A surface crowded with charged and polar side chains is hard to grip, because water already satisfies those groups and a binder must repay each one it buries. That is the problem on this Fur family transcriptional regulator, a peroxide stress response regulator from Bacillota, where the site runs from a helical face onto neighbouring loops. The binder is a nanobody of 119 residues.

Target sequence: MTKTRYSKQRELIYENLKARCDHPTAEIIYTELKKDNPSLSLGTVYRNLNFLADAKMIRKLDVGQTIVHFDADLSAHHHFICNECQQVYDIFYNDEIISNDAQRQTDHRIEKTDLVFSGTCKNCLKN

Starting nanobody: QVQLVESGGGLVQAGGSLRLSCGASGTTFIPNTMGWYRQASGKQRELVASISLSGYAKYADSVKGRFTISRDNAKNTVYLQMNSLKPEDTAVYYCKAYLVTLSGGYDYWGQGTQVTVSS

Here is the predicted structure of the unmutated complex.
């Protein structure tokens, strides 16, 4: 059945994304999976990533770049983008003080805090 | 069938250290969240620490600064490094894994490992 085949490719893509912390683009996932899956197309990878994001199983990262990055980790954590190499890193900063301070200044219930930091990453500082 | 097996518990003097390990077998899928809970005699099971896919960790206030959770996704294994142990840390420690697949999300629990901290 056509749906069974799509589910297998979607599972493959989802498990690949769960296995990594480098916040890949669709092209990076495609390049890796194509090696053992010659019938896989970039279009299929992109459509399945969008399906998984729409189903709230993964997230699309808004880190100020034009190319979309993906993350299977739905936890409330933060990101750093290197202005020199454009690599996206996780930052496990405890935002409790900032979030509590913001909560005291609004009648809204704050349920999520997303921080994005930018600068020069550790690897680029070595240059 | 997914199984979680804890190891590394035992008897230790106050101020000592232990490292717990928990491996998930019976699946090739990577658990989305892994964690440790504990239950002291006569008390409710409580969260000790949890860790996300990428390593984002949460801790109970009572263990912050003393315990460190980590995971190895290639081995489907979660660890709990317990330092500066106190008698009140005495409990059965349970491993938990939350696995999301295309068919849904599922909780799995280990059978527990005893940690006893003598004064």
């Amino acid at each position: 059945m056509t749906k069974t085949r799509y589910s297998k490719q979607r599972e493959l893509i989802y498990e690949n994304l769960k296995a990594r912390c480098d916040h890949p683009t669709a092209e990076i996932i495609y390049t890796e999976l194509k090696k053992d899956n010659p019938s896989l197309s970039l279009g299929t990878v992109y459509r399945n990533l969008n399906f998984l994001a729409d189903a709230k199983m993964i997230r699309k990262l808004d880190v100020g770049q034009t190319i979309v990055h993906f993350d299977a980790d739905l936890s409330a954590h933060h990101h750093f983008i290197c202005n020199e190499c454009q690599q996206v890193y996780d930052i496990f900063y405890n935002d409790e003080i900032i979030s509590n301070d913001a909560q005291r200044q609004t009648d809204h219930r704050i349920e999520k805090t997303d921080l994005v930091f930018s600068g020069t990453c550790k690897n680029c500082l070595k240059n | 069938q997914v199984q979680l097996v804890e190891s590394g518990g035992g008897l230790v003097q106050a101020g000592g250290s232990l490292r717990l390990s928990c491996g998930a077998s019976g699946t090739t899928f990577i658990p989305n969240t892994m964690g440790w809970y504990r239950q002291a005699s006569g008390k409710q099971r409580e969260l000790v620490a949890s860790i996300s896919l990428s390593g984002y960790a949460k801790y109970a206030d009572s263990v912050k600064g003393r315990f460190t959770i980590s995971r190895d996704n290639a081995k489907n294994t979660v660890y709990l490094q317990m330092n500066s142990l106190k008698p009140e840390d005495t409990a059965v420690y349970y491993c938990k894994a939350y696995l999301v697949t295309l068919s849904g999300g599922y909780d799995y629990w280990g059978q527990g490992t005893q940690v006893t901290v003598s004064s």

Nothing here is measured in a laboratory: structures and outcomes alike are computed. Numbering is sequential along each chain and follows no antibody scheme.

At the start, the binder's CDR1 (F29, I30, N32) and CDR3 (V100, L102) lie along the target helix spanning S7 to A19, while CDR2 (S52, L53, S54, Y56) covers the target's loops around D73 and F92. Each design is built on the best so far, the incumbent, and compared with it.

Applied to the starting nanobody, N32R is predicted to disfavor binding strongly. The asparagine in CDR1 hydrogen-bonds to target Y14, whereas the arginine variant has no reliable pose. A long, charged side chain probably fits poorly where a short amide reaches its partner, and the edit is dropped.

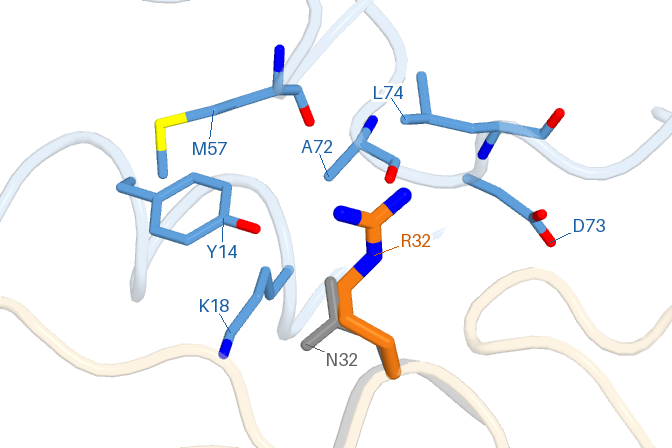
N32R laid onto the earlier pose, with the old side chain gray, the new one orange and target residues, including Y14, K18 and D73, blue. Only one of the repeated predictions is pictured each time, with dashes for its possible hydrogen bonds; only those that persist from model to model count as bonds in the text.

What N32S+G55M produces is far weaker predicted binding. It replaces both the amide that bonds to target Y14 and a CDR2 glycine that grazes target D73 and F92. The complex cannot be modelled with confidence. Serine may be too short to keep the bond, but the methionine could also be responsible.

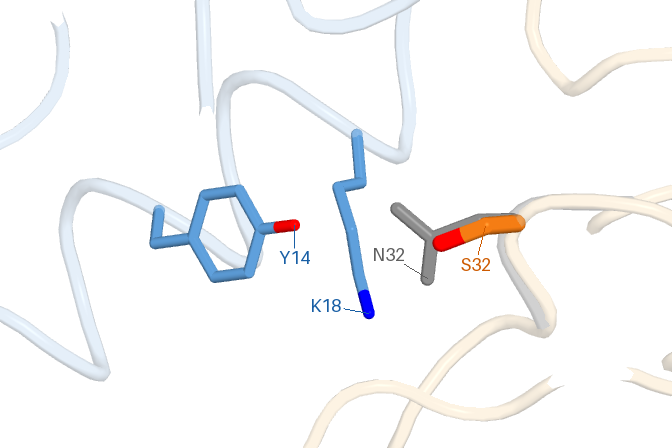
N32S laid onto the earlier pose, beside target Y14 and K18.

With T33E+K58E, predicted binding weakens sharply. Neither original residue, in CDR1 and CDR2 respectively, touches the target steadily, so the contacts do not explain why the pose becomes uncertain. Added negative charge facing a site rich in carboxylates is one possibility.

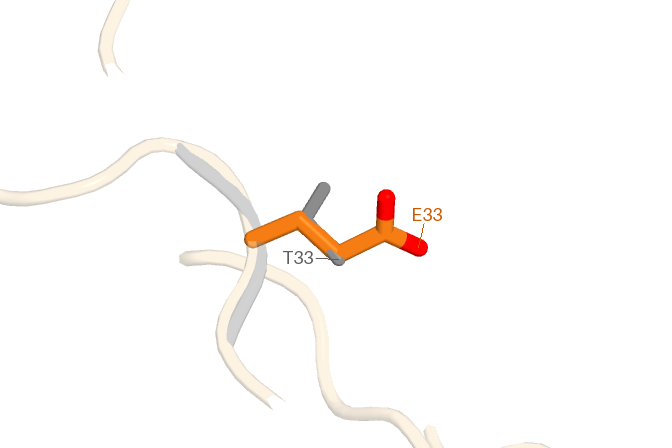
T33E laid onto the earlier pose, with no target residue near enough to draw.

L53K+V100R comes out as probably far looser than the incumbent in the prediction. Binder L53 rests against target K18, A72 and D73, while binder V100 lies on target Y14 and bonds through its backbone to K18. No dependable pose survives. Two new cations near that lysine are plausibly unwelcome, though their effects cannot be separated.

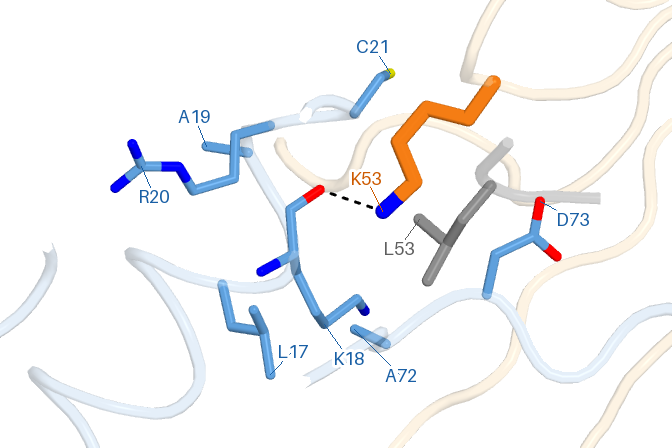
L53K among target residues including K18, A72 and D73.

In the T28V+L53Q variant, the binder's modelled hold on the target is much weaker. Binder T28 only brushes target E15, so losing the leucine's packing against target K18, A72 and D73 seems the likelier cause. With paired edits and no trustworthy pose, that remains a guess.

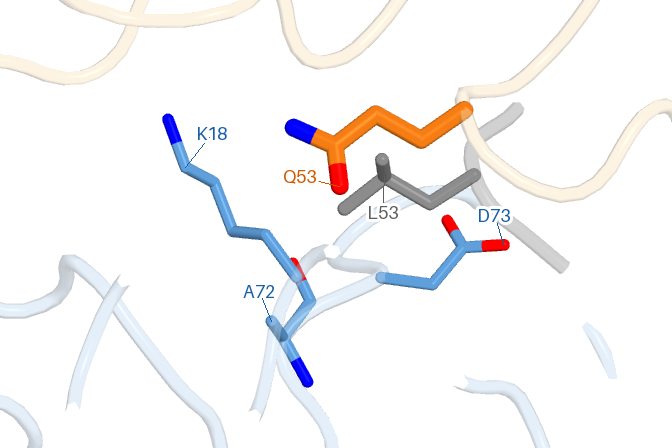
L53Q beside target K18, A72 and D73.

Applied to the incumbent, L102T heavily disfavors binding in the prediction. This CDR3 leucine lies across target S7, R10 and E11, probably using the methylene groups beneath their polar ends. Threonine, shorter and more polar, may not cover them, and the variant cannot be placed reliably. The starting nanobody remains the incumbent.

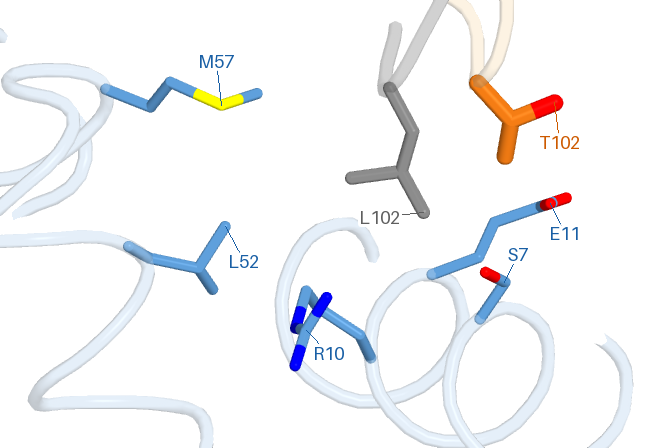
L102T laid onto the earlier pose, with target S7, R10, E11, L52 and M57.

With G55H, predicted binding improves. The glycine skims target D73 and F92, and the histidine makes only glancing contact with target C21. These contacts do not account for the gain, although replacing a flexible glycine might steady CDR2. G55H is carried forward.

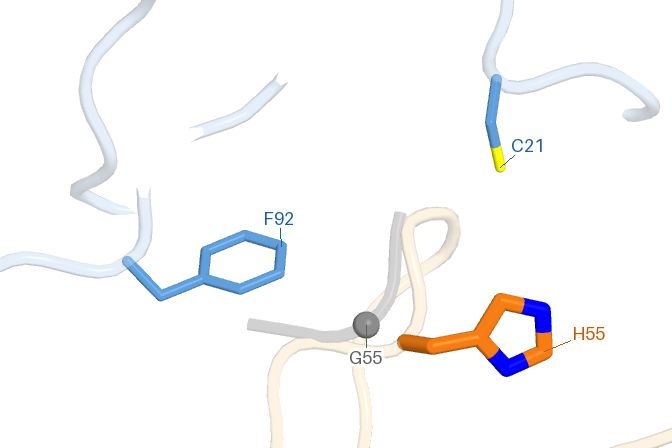
G55H with target C21 and F92.

F29Y is computed to be probably indistinguishable from the incumbent. Either ring lies against target E11 and E15, and tyrosine adds a hydrogen bond to E11. That bond may merely replace one the glutamate would make with water. The binder keeps F29.

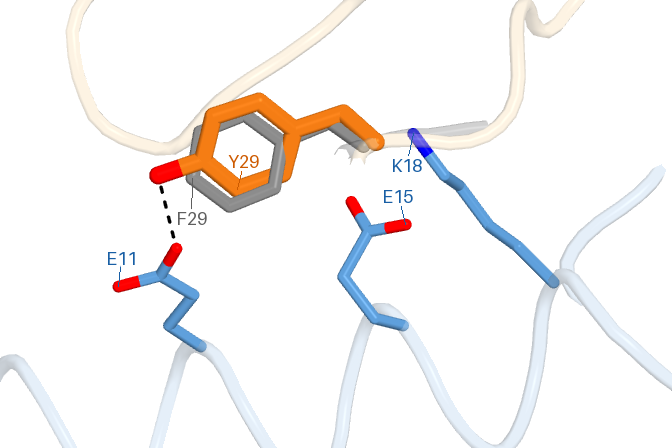
F29Y beside target E11, E15 and K18.

In the L53I+L102F variant, the predicted hold is far weaker. One leucine sits against target K18, A72 and D73, the other against target R10 and E11, and their replacements yield no credible pose. Both edits stay hydrophobic, which suggests that shape matters at one position or both.

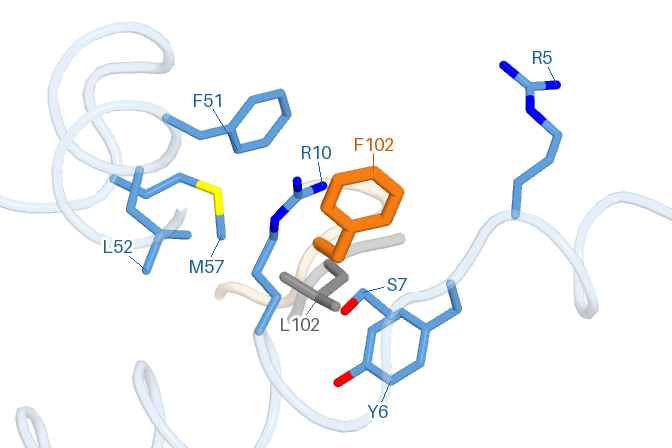
L102F among target residues including S7, R10, F51 and M57.

What F29Y+N32P produces is much weaker modelled binding, with no settled pose. F29Y alone is neutral and preserves the packing on target E11 and E15, which points to N32P. Proline cannot offer the side-chain hydrogen bond to target Y14 and may also distort CDR1.

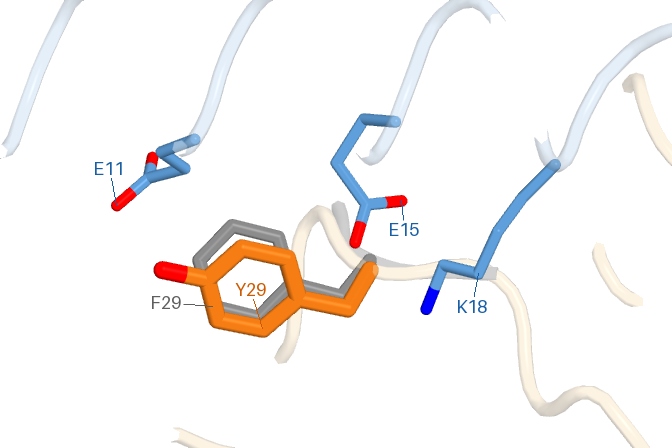
F29Y laid onto the earlier pose, with target E11, E15 and K18.

Applied to the incumbent, L102A is expected to disfavor binding severely. Leucine covers target R10 and E11, while alanine reaches only E11. Taken with the threonine result, this suggests that the position needs enough nonpolar length to span that part of the helix.

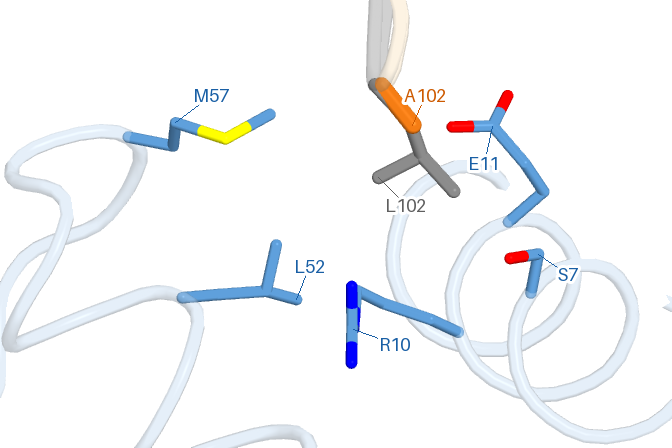
L102A with target S7, R10, E11, L52 and M57.

What I30N produces is far weaker predicted binding. The isoleucine nestles against target K18 and A19, its backbone bonding to E15 and K18. Asparagine keeps the K18 contacts and adds a bond to that residue's backbone, but lets go of E15 and A19. Binder F29 also leaves target E11 and E15, while binder L102 picks up target M57. The nonpolar side chain seems to seat this whole stretch of CDR1.

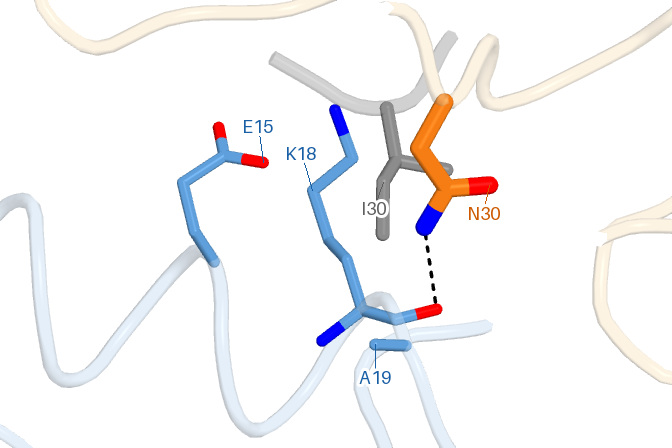
I30N beside target E15, K18 and A19.

With Y56S, computed binding weakens. Both side chains contact target F92 from CDR2, but serine presumably offers that ring less surface and gains no hydrogen bond in return. The incumbent still carries G55H alone.

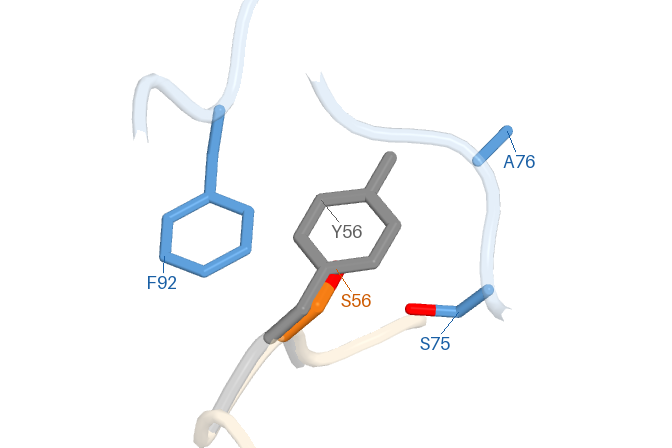
Y56S with target S75, A76 and F92.

S54H comes out as probably tighter than the incumbent in the prediction. The serine hydrogen-bonds to target D73 and touches D73 and F92. Histidine gives up F92 and the side-chain bond to D73 but keeps the backbone bond. It fits against target C21, H23, D73 and D90, and hydrogen-bonds to D71, D90 and the backbone of R20. An imidazole, with two ring nitrogens and a flat face, appears well suited to this acidic recess. S54H joins G55H in the incumbent.

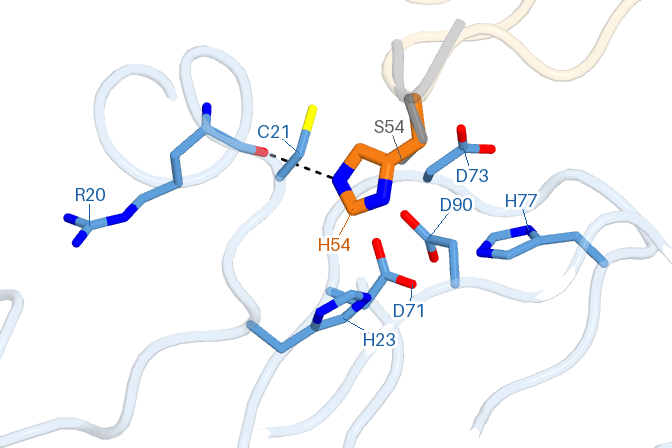
S54H among target R20, C21, H23, D71, D73, H77 and D90.

In the Y56Q+G105S variant, the binder's predicted hold is stronger. Tyrosine leans on target S75 and F92, whereas glutamine retains F92 and hydrogen-bonds to S75 and the backbone of A76. Binder position 105, in CDR3, makes no steady contact before or after. The new bonds are a plausible explanation, but neither edit is tested alone, and both are carried forward.

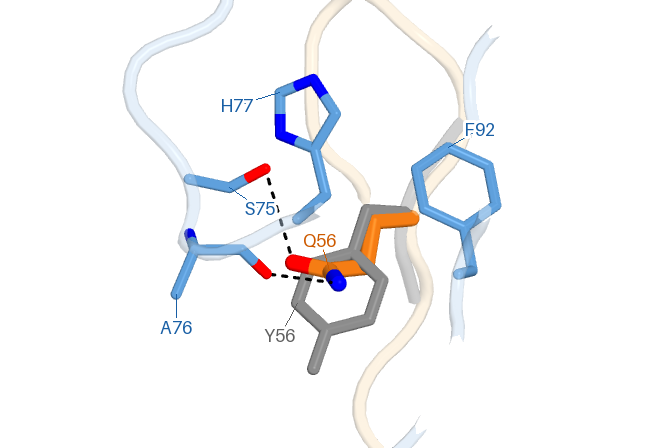
Y56Q with target S75, A76, H77 and F92.

Applied to this incumbent, I30G strongly disfavors modelled binding. The isoleucine's contacts with target E15, K18 and A19 shrink to a faint touch on K18, and the pose shifts. Binder F29 leaves target E15 for Y14, M57 and a backbone bond to K18. Binder N32 loses its bond to target Y14, and binder H54 its packing against target D90. As with asparagine, the effect spreads, suggesting that the isoleucine is an anchor.

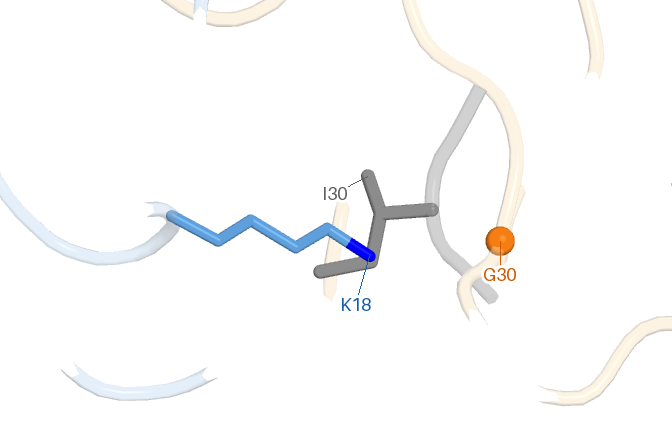
I30G beside target K18, with the old binder laid onto the new pose.

What Q56T produces is weaker predicted binding. Threonine touches and hydrogen-bonds to target S75, and binder S52 gains a bond to the same serine, but the glutamine's contacts with target A76 and F92 are gone. Since serine also loses ground at this position, reach probably matters. The binder keeps Q56.

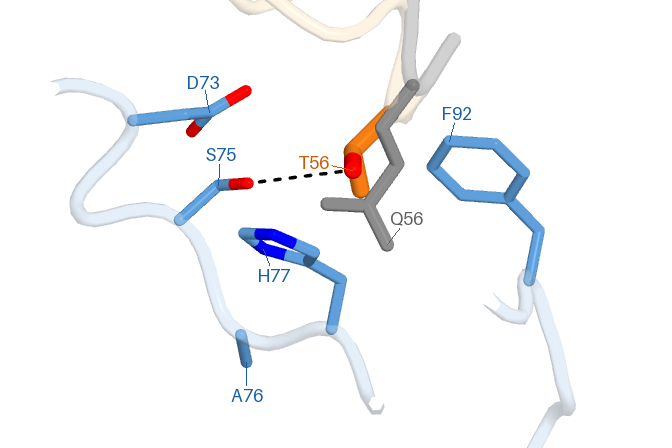
Q56T with target D73, S75, A76, H77 and F92.

With H54S, predicted binding weakens. Serine resumes its contacts with target D73 and F92 and forfeits those with R20, C21, H23, D71 and D90, while binder L53 loses its backbone bond to target D73. The reversal supports the histidine's contribution in this background too, and H54 stays.

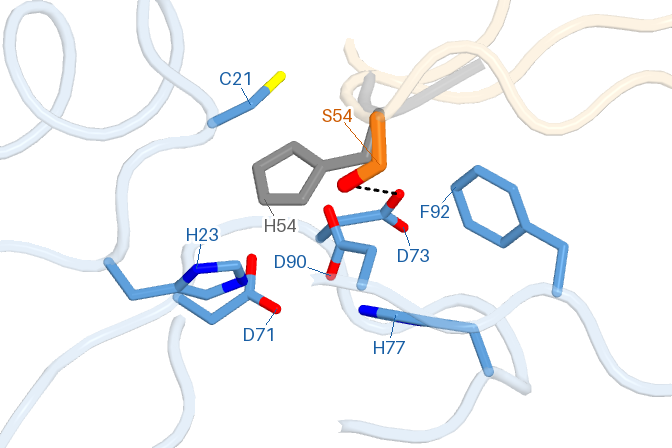
H54S among target residues including C21, H23, D71, D73, D90 and F92.

The best design overall is S54H+G55H+Y56Q+G105S, predicted to bind far better than the start, with a confidently modelled interface.

Its sequence: QVQLVESGGGLVQAGGSLRLSCGASGTTFIPNTMGWYRQASGKQRELVASISLHHQAKYADSVKGRFTISRDNAKNTVYLQMNSLKPEDTAVYYCKAYLVTLSGSYDYWGQGTQVTVSS

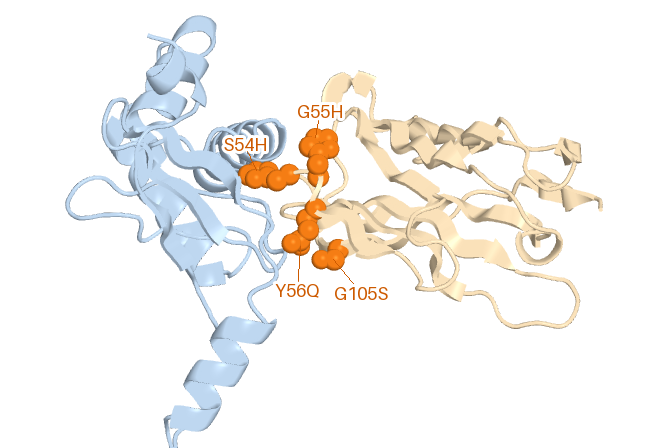
The whole final complex, with the target pale blue, the binder pale orange and the side chains that differ from the start as orange spheres.

For this target, the predictions favor a binder that meets the helix mostly with nonpolar side chains and the loops mostly with hydrogen bonds. On the helix, that means an aromatic ring at binder position 29, isoleucine at 30 against target K18 and A19, asparagine at 32 for target Y14, and leucine at 102 across target R10 and E11. Binder L53 and V100 also carry the interface and look worth keeping, though they are only changed alongside other edits.

On the loops, the predictions favor histidine at binder position 54 among target D71, D73 and D90, with binder S52 also bonding to that D73. Histidine at binder position 55 helps for unclear reasons, and glutamine at 56 has the reach to link target S75, A76 and F92. The separate value of binder S105 is unknown. The changes to avoid are shrinking the binder's aliphatic anchors or making them polar, replacing its N32, and shortening its side chains at 54 or 56. Every design that introduces arginine, lysine or glutamate also fares far worse in prediction, however inviting the target's charges look.